The target was the putative GIY-YIG domain-containing protein 242L.

Target sequence: MEEKNGWNIYMVTMKNGNIYTGISNNVLKRFDTHCNGKGAKCLRGKGPLKLSWFSKANYSHGEAASLEYTIKKQTKKVKLQIIKLNVLDVKTFLNGKMK

Starting nanobody sequence: QVQLVETGGGLVQAGGSLRLSCAASGRISRYFNLAWFRQAPGTEREFVALIDTDGKTKYADSVKGRFVISRDNDKNMAYLQMNSLKSEDTAIYYCGALLALVAGGTIDEGRVAYWGQGTQVTVSS

Structure prediction before any mutation:
């Protein structure tokens, strides 16, 4: 069993402006996979895709999955704020927002 | 992944011209905005010019009218034509592949997903 603290959260913007949230231990490779139509099914045919943001902070896989779940429940406005502010650590951002 | 290699730096007299090239490798390079940044000794790395995937450009005020950025998507190249060079243009110039811009977002080094290693430009007075 192997646990890595190299997981990041990222956002991909579709042609229609919708935002996809994902996690990966290699964001740029994962983004390339999405662009080739071999990634998430919901992104297929939605290009051109843009990598709009990724967290600079690293997380364990379990922590990244938990944060991903929380972020997916947020409004598009909140996701756009993460992108606009180039948020480094979403844990800090979400804790401040939840107050 | 994207690899970036800058060429074309060197020593040039004030008032002269120089053309920098940035070779981008990796098939995802077409999905990124390409930009030039520069850093002089004792300063922060600063934005110089950006060209997006549609060919639209943005420039720092300090270089507007003197520098021209372009790209060739077929060759995965970005270019920076630098004219009317001044001593304050002396710096290491870095090519970067940038994340997408959003309304109200800034162009800063935090949006750069990949950096080149830089090329020195020295403008003698």
């Amino acid at each position: 069993m192997e646990e890595k603290n190299g997981w990041n959260i990222y956002m991909v913007t579709m042609k229609n402006g919708n935002i996809y949230t994902g996690i990966s231990n290699n964001v740029l490779k994962r983004f390339d996979t999405h662009c080739n139509g071999k990634g998430a099914k919901c992104l297929r045919g939605k290009g051109p895709l843009k990598l709009s943001w990724f967290s600079k902070a690293n997380y364990s896989h379990g922590e990244a999955a938990s944060l991903e779940y929380t972020i997916k429940k947020q409004t598009k406005k909140v996701k756009l704020q993460i992108i606009k502010l180039n948020v480094l650590d979403v844990k800090t951002f979400l804790n401040g927002k939840m107050k | 992944q994207v690899q970036l290699v800058e060429t074309g730096g060197g020593l040039v007299q004030a008032g002269g011209s120089l053309r920098l090239s940035c070779a981008a490798s990796g098939r995802i390079s077409r999905y990124f905005n390409l930009a030039w940044f520069r850093q002089a000794p004792g300063t922060e790395r600063e934005f110089v010019a950006l060209i997006d995937t549609d060919g639209k450009t943005k420039y720092a005020d300090s270089v507007k009218g003197r520098f021209v950025i372009s790209r060739d998507n077929d060759k995965n190249m970005a270019y920076l034509q630098m004219n009317s060079l001044k001593s304050e243009d002396t710096a290491i110039y870095y090519c970067g592949a940038l994340l997408a811009l959003v309304a109200g977002g800034t162009i800063d080094e935090g949006r750069v997903a990949y950096w080149g290693q830089g090329t020195q430009v020295t403008v003698s007075s």

All structures and binding effects described here were predicted by computation, and none was measured.

Given Y31I, the binder was predicted to bind about as well as the starting design. Its Tyr31, in CDR1, had rested against target Phe31 and Cys35. Isoleucine kept the first contact and traded the second for target Leu28 and Leu51, while binder Thr53 gained a hydrogen bond to target Lys50. Gains and losses may have balanced, and tyrosine was retained.

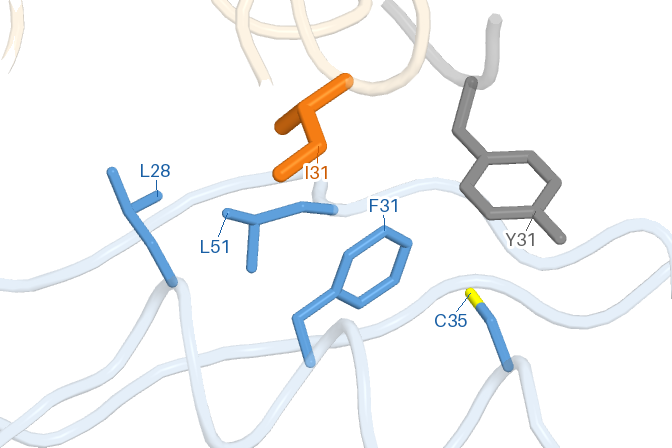
Y31I is shown with the old side chain in gray, the new one in orange, and target Leu28, Phe31, Cys35 and Leu51 in blue. Each close-up shows one of several predicted models, with close polar atoms joined by dashes; a bond that most other predictions lack is treated as absent in the text.

The computed effect of R27K, L99R and A100I on binding was strongly detrimental. Binder Arg27 in CDR1 had formed a salt bridge with target Asp32. In CDR3, Leu99 had lain along the target strand from Leu51 to Phe54, and Ala100 had touched target Lys50 and shared a backbone hydrogen bond with Leu51. The variant could not be placed reliably and was dropped. A charge against that largely hydrophobic strand may have been costly, but no edit was isolated.

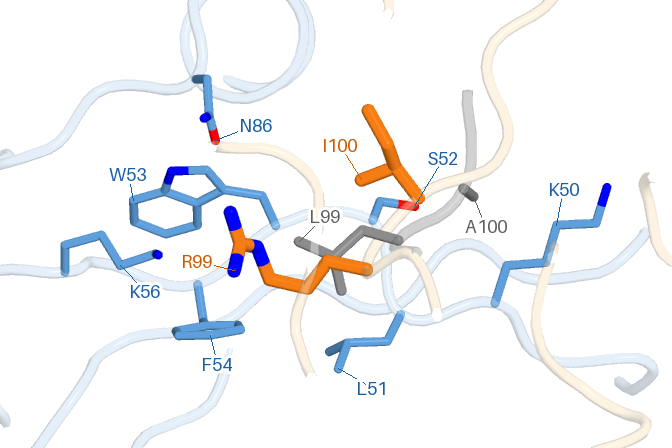
L99R and A100I are laid onto the earlier design's pose, beside target Lys50 to Phe54, Lys56 and Asn86.

The G110Y, V112D and Y114V variant was expected to bind far less tightly than the starting design. The original CDR3 residues had only grazed target Asn86, Lys56 and Leu28, respectively. Such light contacts did not explain the loss, and the variant had no dependable bound structure. It was set aside.

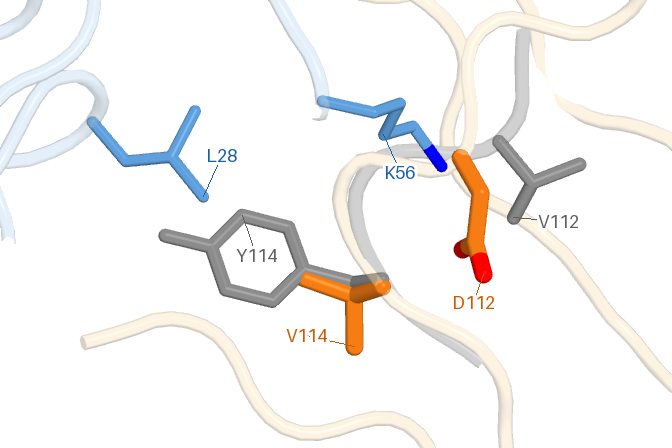
V112D and Y114V are overlaid on the earlier design's pose, with target Leu28 and Lys56.

In the V102A, G105P and Y114D variant, modelled binding was weaker than at the start. Binder Val102 had packed against Ile83 and Lys84 in a target helix, while Gly105 and Tyr114 had brushed target Lys84 and Leu28, respectively. Lost hydrophobic bulk or a stiffer CDR3 could have contributed, but the variant's placement was uncertain. The edits were not kept.

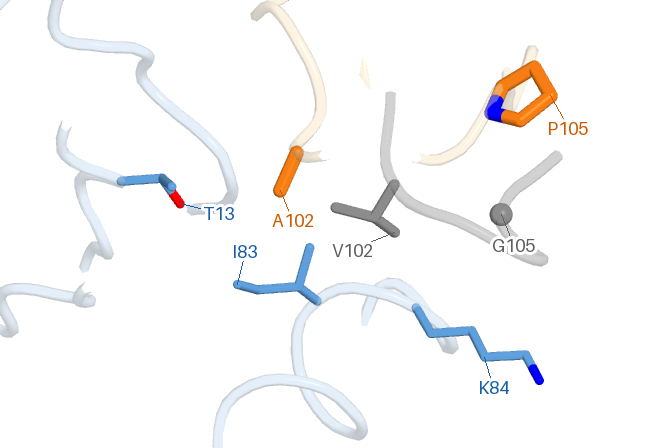
V102A and G105P are superimposed on the earlier design's pose, near target Thr13, Ile83 and Lys84.

After R111K, the binder was predicted to hold the target about as tightly as before. Its Arg111, in CDR3, had donated a hydrogen bond to the backbone of target Ile83. Lysine kept the charge but only skimmed target Lys84. New packing between binder Ile28 and target Leu28 may have compensated, and arginine stayed.

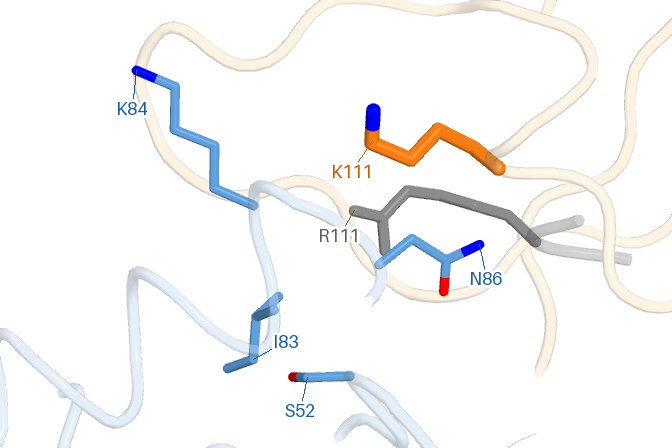
R111K is shown with target Ser52, Ile83, Lys84 and Asn86.

With F32L, the binder was expected to bind worse than the starting design. Its Phe32, in CDR1, had leaned on target Leu28, whereas leucine found no stable contact. Both side chains are hydrophobic, which suggested that the ring's reach or shape mattered. Phenylalanine was kept.

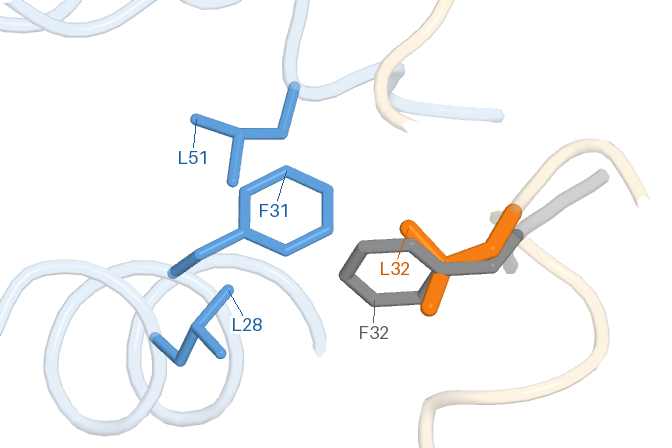
F32L is shown beside target Leu28, Phe31 and Leu51.

The predicted effect of F32M, G104L and R111W was a large loss of binding. The edits removed the ring that met target Leu28, enlarged a CDR3 glycine near target Lys84, and replaced the arginine bonded to the backbone of target Ile83. No reliable complex emerged, and the edits' contributions could not be separated. All were discarded.

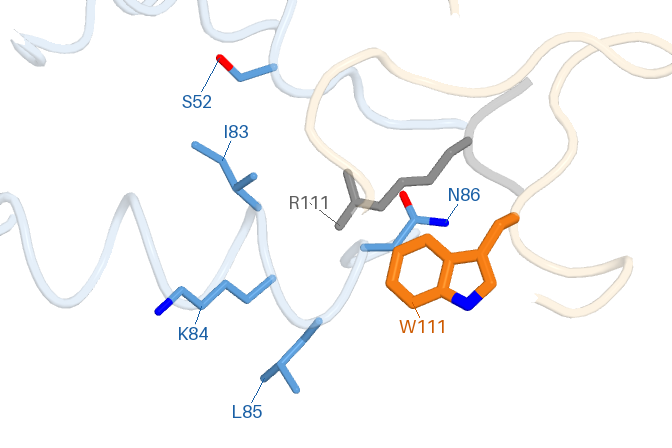
R111W is shown with target Ser52 and Ile83 to Asn86.

The A100T variant was expected to bind about as well as the starting design. The larger, branched threonine lost alanine's packing against target Lys50 and its backbone hydrogen bond with target Leu51, leaving faint contacts with Leu51, Ser52 and Ile83. That hydrogen bond therefore seemed dispensable, although the edit was not adopted.

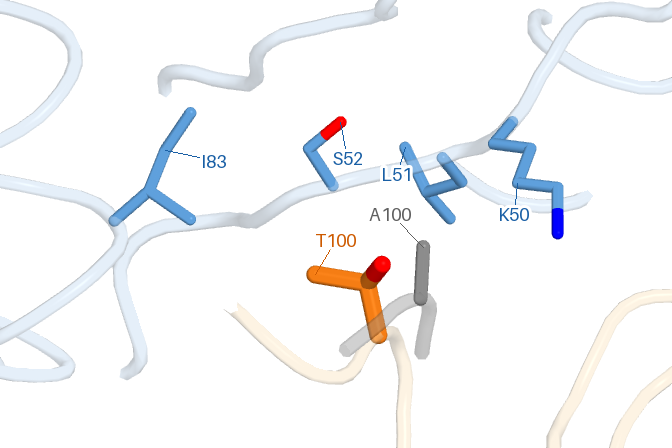
A100T is shown near target Lys50, Leu51, Ser52 and Ile83.

In the G104A variant, computed binding was about as strong as at the start. Binder Gly104 had scarcely reached target Lys84, and alanine made no lasting contact, so the added methyl group apparently offered little. Binder Ile28 gained packing against target Leu28, but the starting design remained the best design so far.

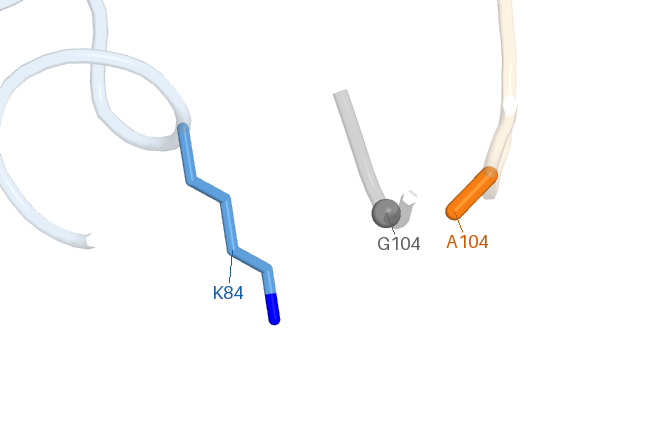
G104A is shown with target Lys84.

After T57L and A113V, the binder was predicted to hold the target more tightly, and this became the best design so far. Binder position 57, in CDR2, had no steady contact before or after. In CDR3, Ala113 had only brushed target Phe54, whereas the larger valine packed against target Leu28. Binder Gly110 gained a backbone hydrogen bond to target Lys56, and binder Leu99 lost its packing with target Trp53. The added hydrophobic contact plausibly helped, but neither edit was tested alone.

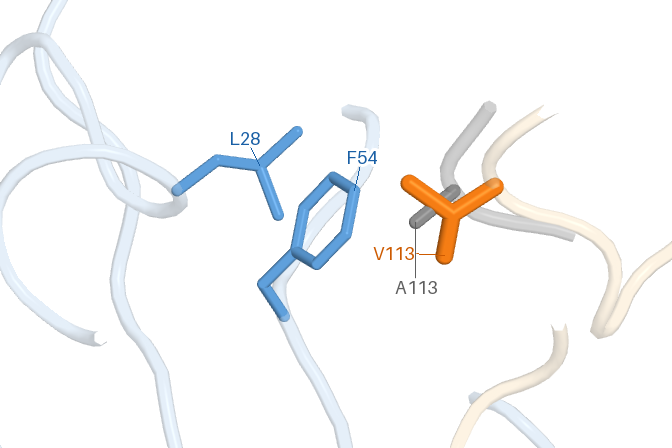
A113V is shown with target Leu28 and Phe54.

Given L99F as well, the binder was predicted to bind better than the best design so far. Leucine had contacted target Leu51, Ser52 and Phe54, while phenylalanine covered Ser52, Trp53 and Phe54, suggesting that a broad ring suited this aromatic stretch of strand. In CDR1, Ile28 shifted from target Asp32 to Leu28, and binder Tyr31 gained packing and a hydrogen bond with Asp32. Binder Val102 lost its contacts with target Ile83 and Lys84. The edit was carried forward.

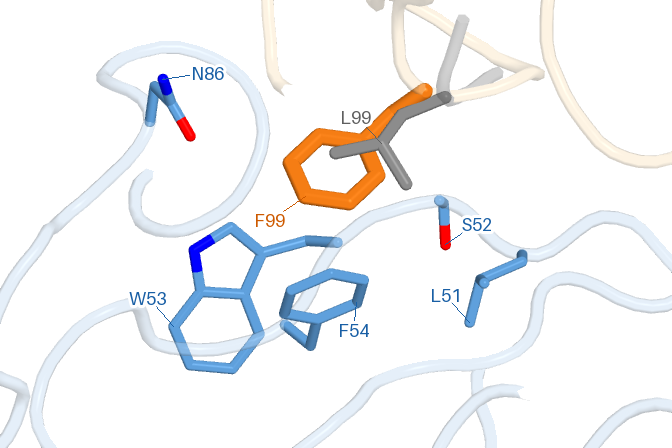
L99F is shown beside target Leu51 to Phe54 and Asn86.

The modelled effect of N33D, A103P and G110T on binding was neutral. Binder position 33, in CDR1, still made no steady contact, and position 103 still grazed target Lys84. Binder Thr110 preserved the backbone hydrogen bond that glycine by then made to target Asn86, a kind of bond that needs no particular side chain. Although binder Val102 regained target Ile83, the edits were not kept.

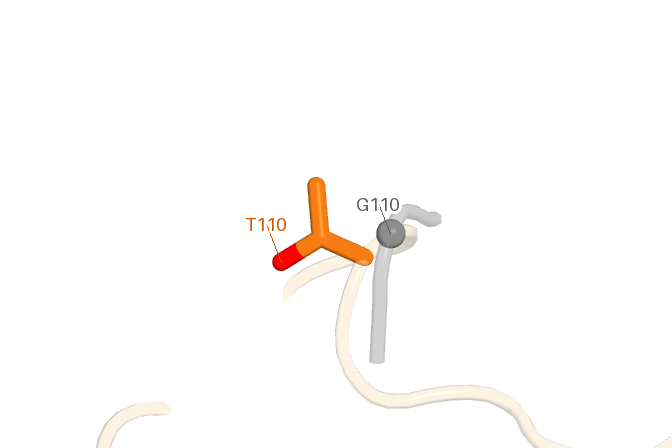
G110T is shown with no target residue close enough to be drawn.

The G105M variant was expected to bind about as well as the best design so far. Binder Gly105 had made no stable contact, whereas the long methionine reached target Lys84, and binder Phe32 picked up target Leu51. The added packing brought no clear benefit, perhaps because ordering a flexible side chain has its own cost. Glycine stayed.

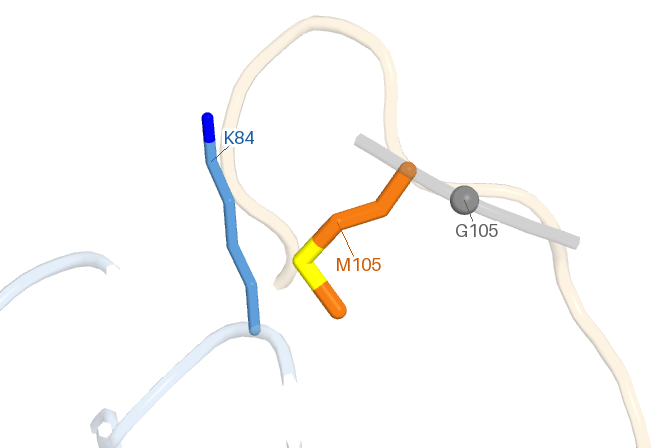
G105M is shown next to target Lys84.

In the F99M variant, predicted binding was far weaker than in the best design so far. Methionine still lay along target Leu51 to Phe54, and binder Phe32 and Val102 gained target Phe31 and Ile83, respectively. However, binder Tyr31 lost its hydrogen bond and packing with target Asp32, and binder Ile28 slipped from target Leu28 back to Asp32. Together with the leucine result, this suggested that a rigid ring at position 99 fitted the strand and seated CDR1 better than an aliphatic chain did. Phe99 was retained.

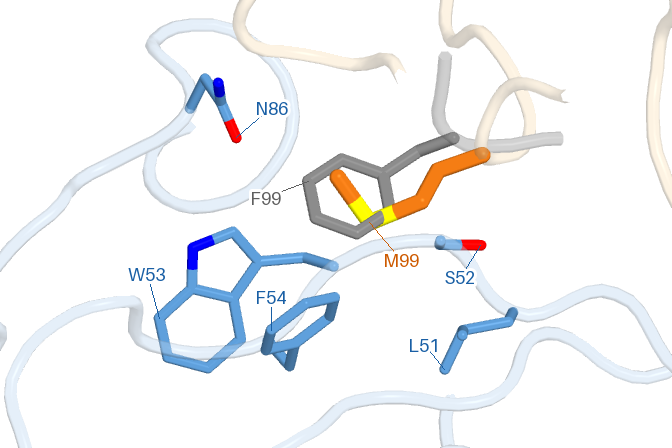
F99M is shown with target Leu51 to Phe54 and Asn86.

After R111Y and V112P, the binder was expected to hold the target more loosely than the best design so far. Its Arg111 had been hydrogen-bonded to the backbone of target Lys84, whereas tyrosine only skimmed target Asn86. Binder position 112 had no steady contact in either form. Binder Gly110 lost its bond to Asn86, while Val102 gained target Thr13. Lost hydrogen bonds may have caused the decline, though either edit could have disturbed the loop, and both were dropped.

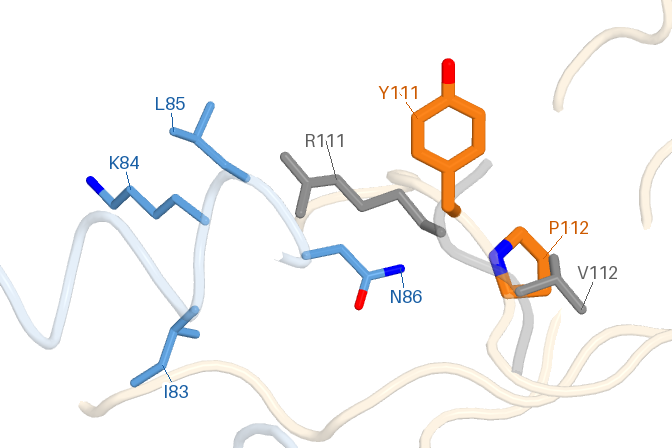
R111Y and V112P are shown near target Ile83 to Asn86.

With I28V, A100P and G110N, the binder was predicted to bind better than the best design so far. Its smaller Val28 still met target Leu28, and its Asn110 kept the backbone hydrogen bond to target Asn86. Binder Pro100 stayed against target Lys50, but the backbone bond with Leu51 disappeared, consistent with proline's lack of an amide hydrogen. Binder Phe32 and Val102 gained packing with target Phe54 and Ile83, respectively. Proline may have steadied CDR3, but no single edit could be credited, and all three were kept.

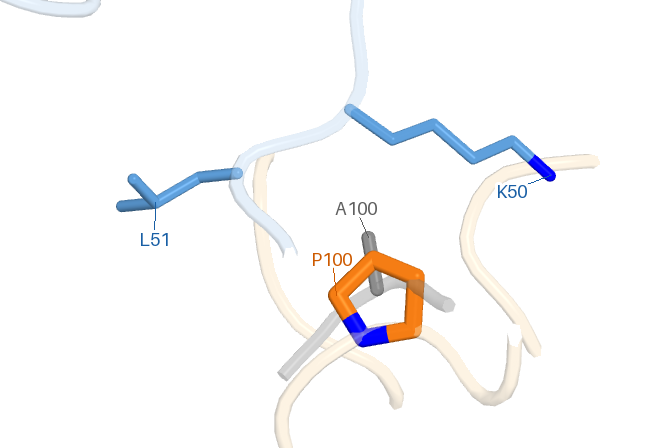
A100P is shown beside target Lys50 and Leu51.

This design was the best overall, carrying I28V, T57L, L99F, A100P, G110N and A113V. Its interface was modelled with confidence, and it was predicted to bind far better than the start.

Final sequence: QVQLVETGGGLVQAGGSLRLSCAASGRVSRYFNLAWFRQAPGTEREFVALIDTDGKLKYADSVKGRFVISRDNDKNMAYLQMNSLKSEDTAIYYCGALFPLVAGGTIDENRVVYWGQGTQVTVSS

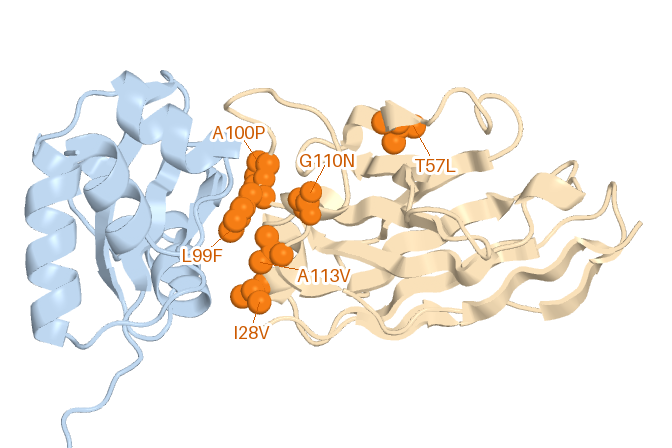
The final complex is shown with the target in pale blue, the binder in pale orange and the side chains that differ from the start as orange spheres.

The predictions most clearly favored aromatic rings at two binder positions: Phe99 against target Ser52, Trp53 and Phe54, and Phe32 against target Leu28 and Phe54. Compact nonpolar binder residues completed the packing, with Val28 on target Leu28, Pro100 on Lys50, Val102 and Ala103 around Ile83, and Val113 on Phe54. The favored design also paired binder Arg27 and Tyr31 with target Asp32, and binder Asp54 with target Lys50. Hydrogen bonds involving backbone atoms linked binder Asn110, Arg111 and Val113 to target Asn86, Lys84 and Lys56, respectively.

The predictions argued against leucine at binder position 32 and methionine or leucine at 99, and showed no clear gain from enlarging Gly104 or Gly105. Arginine at 99, aromatics at 111 and replacements of Val112 or Tyr114 also warranted caution, although they appeared only alongside other edits in designs predicted to bind more weakly.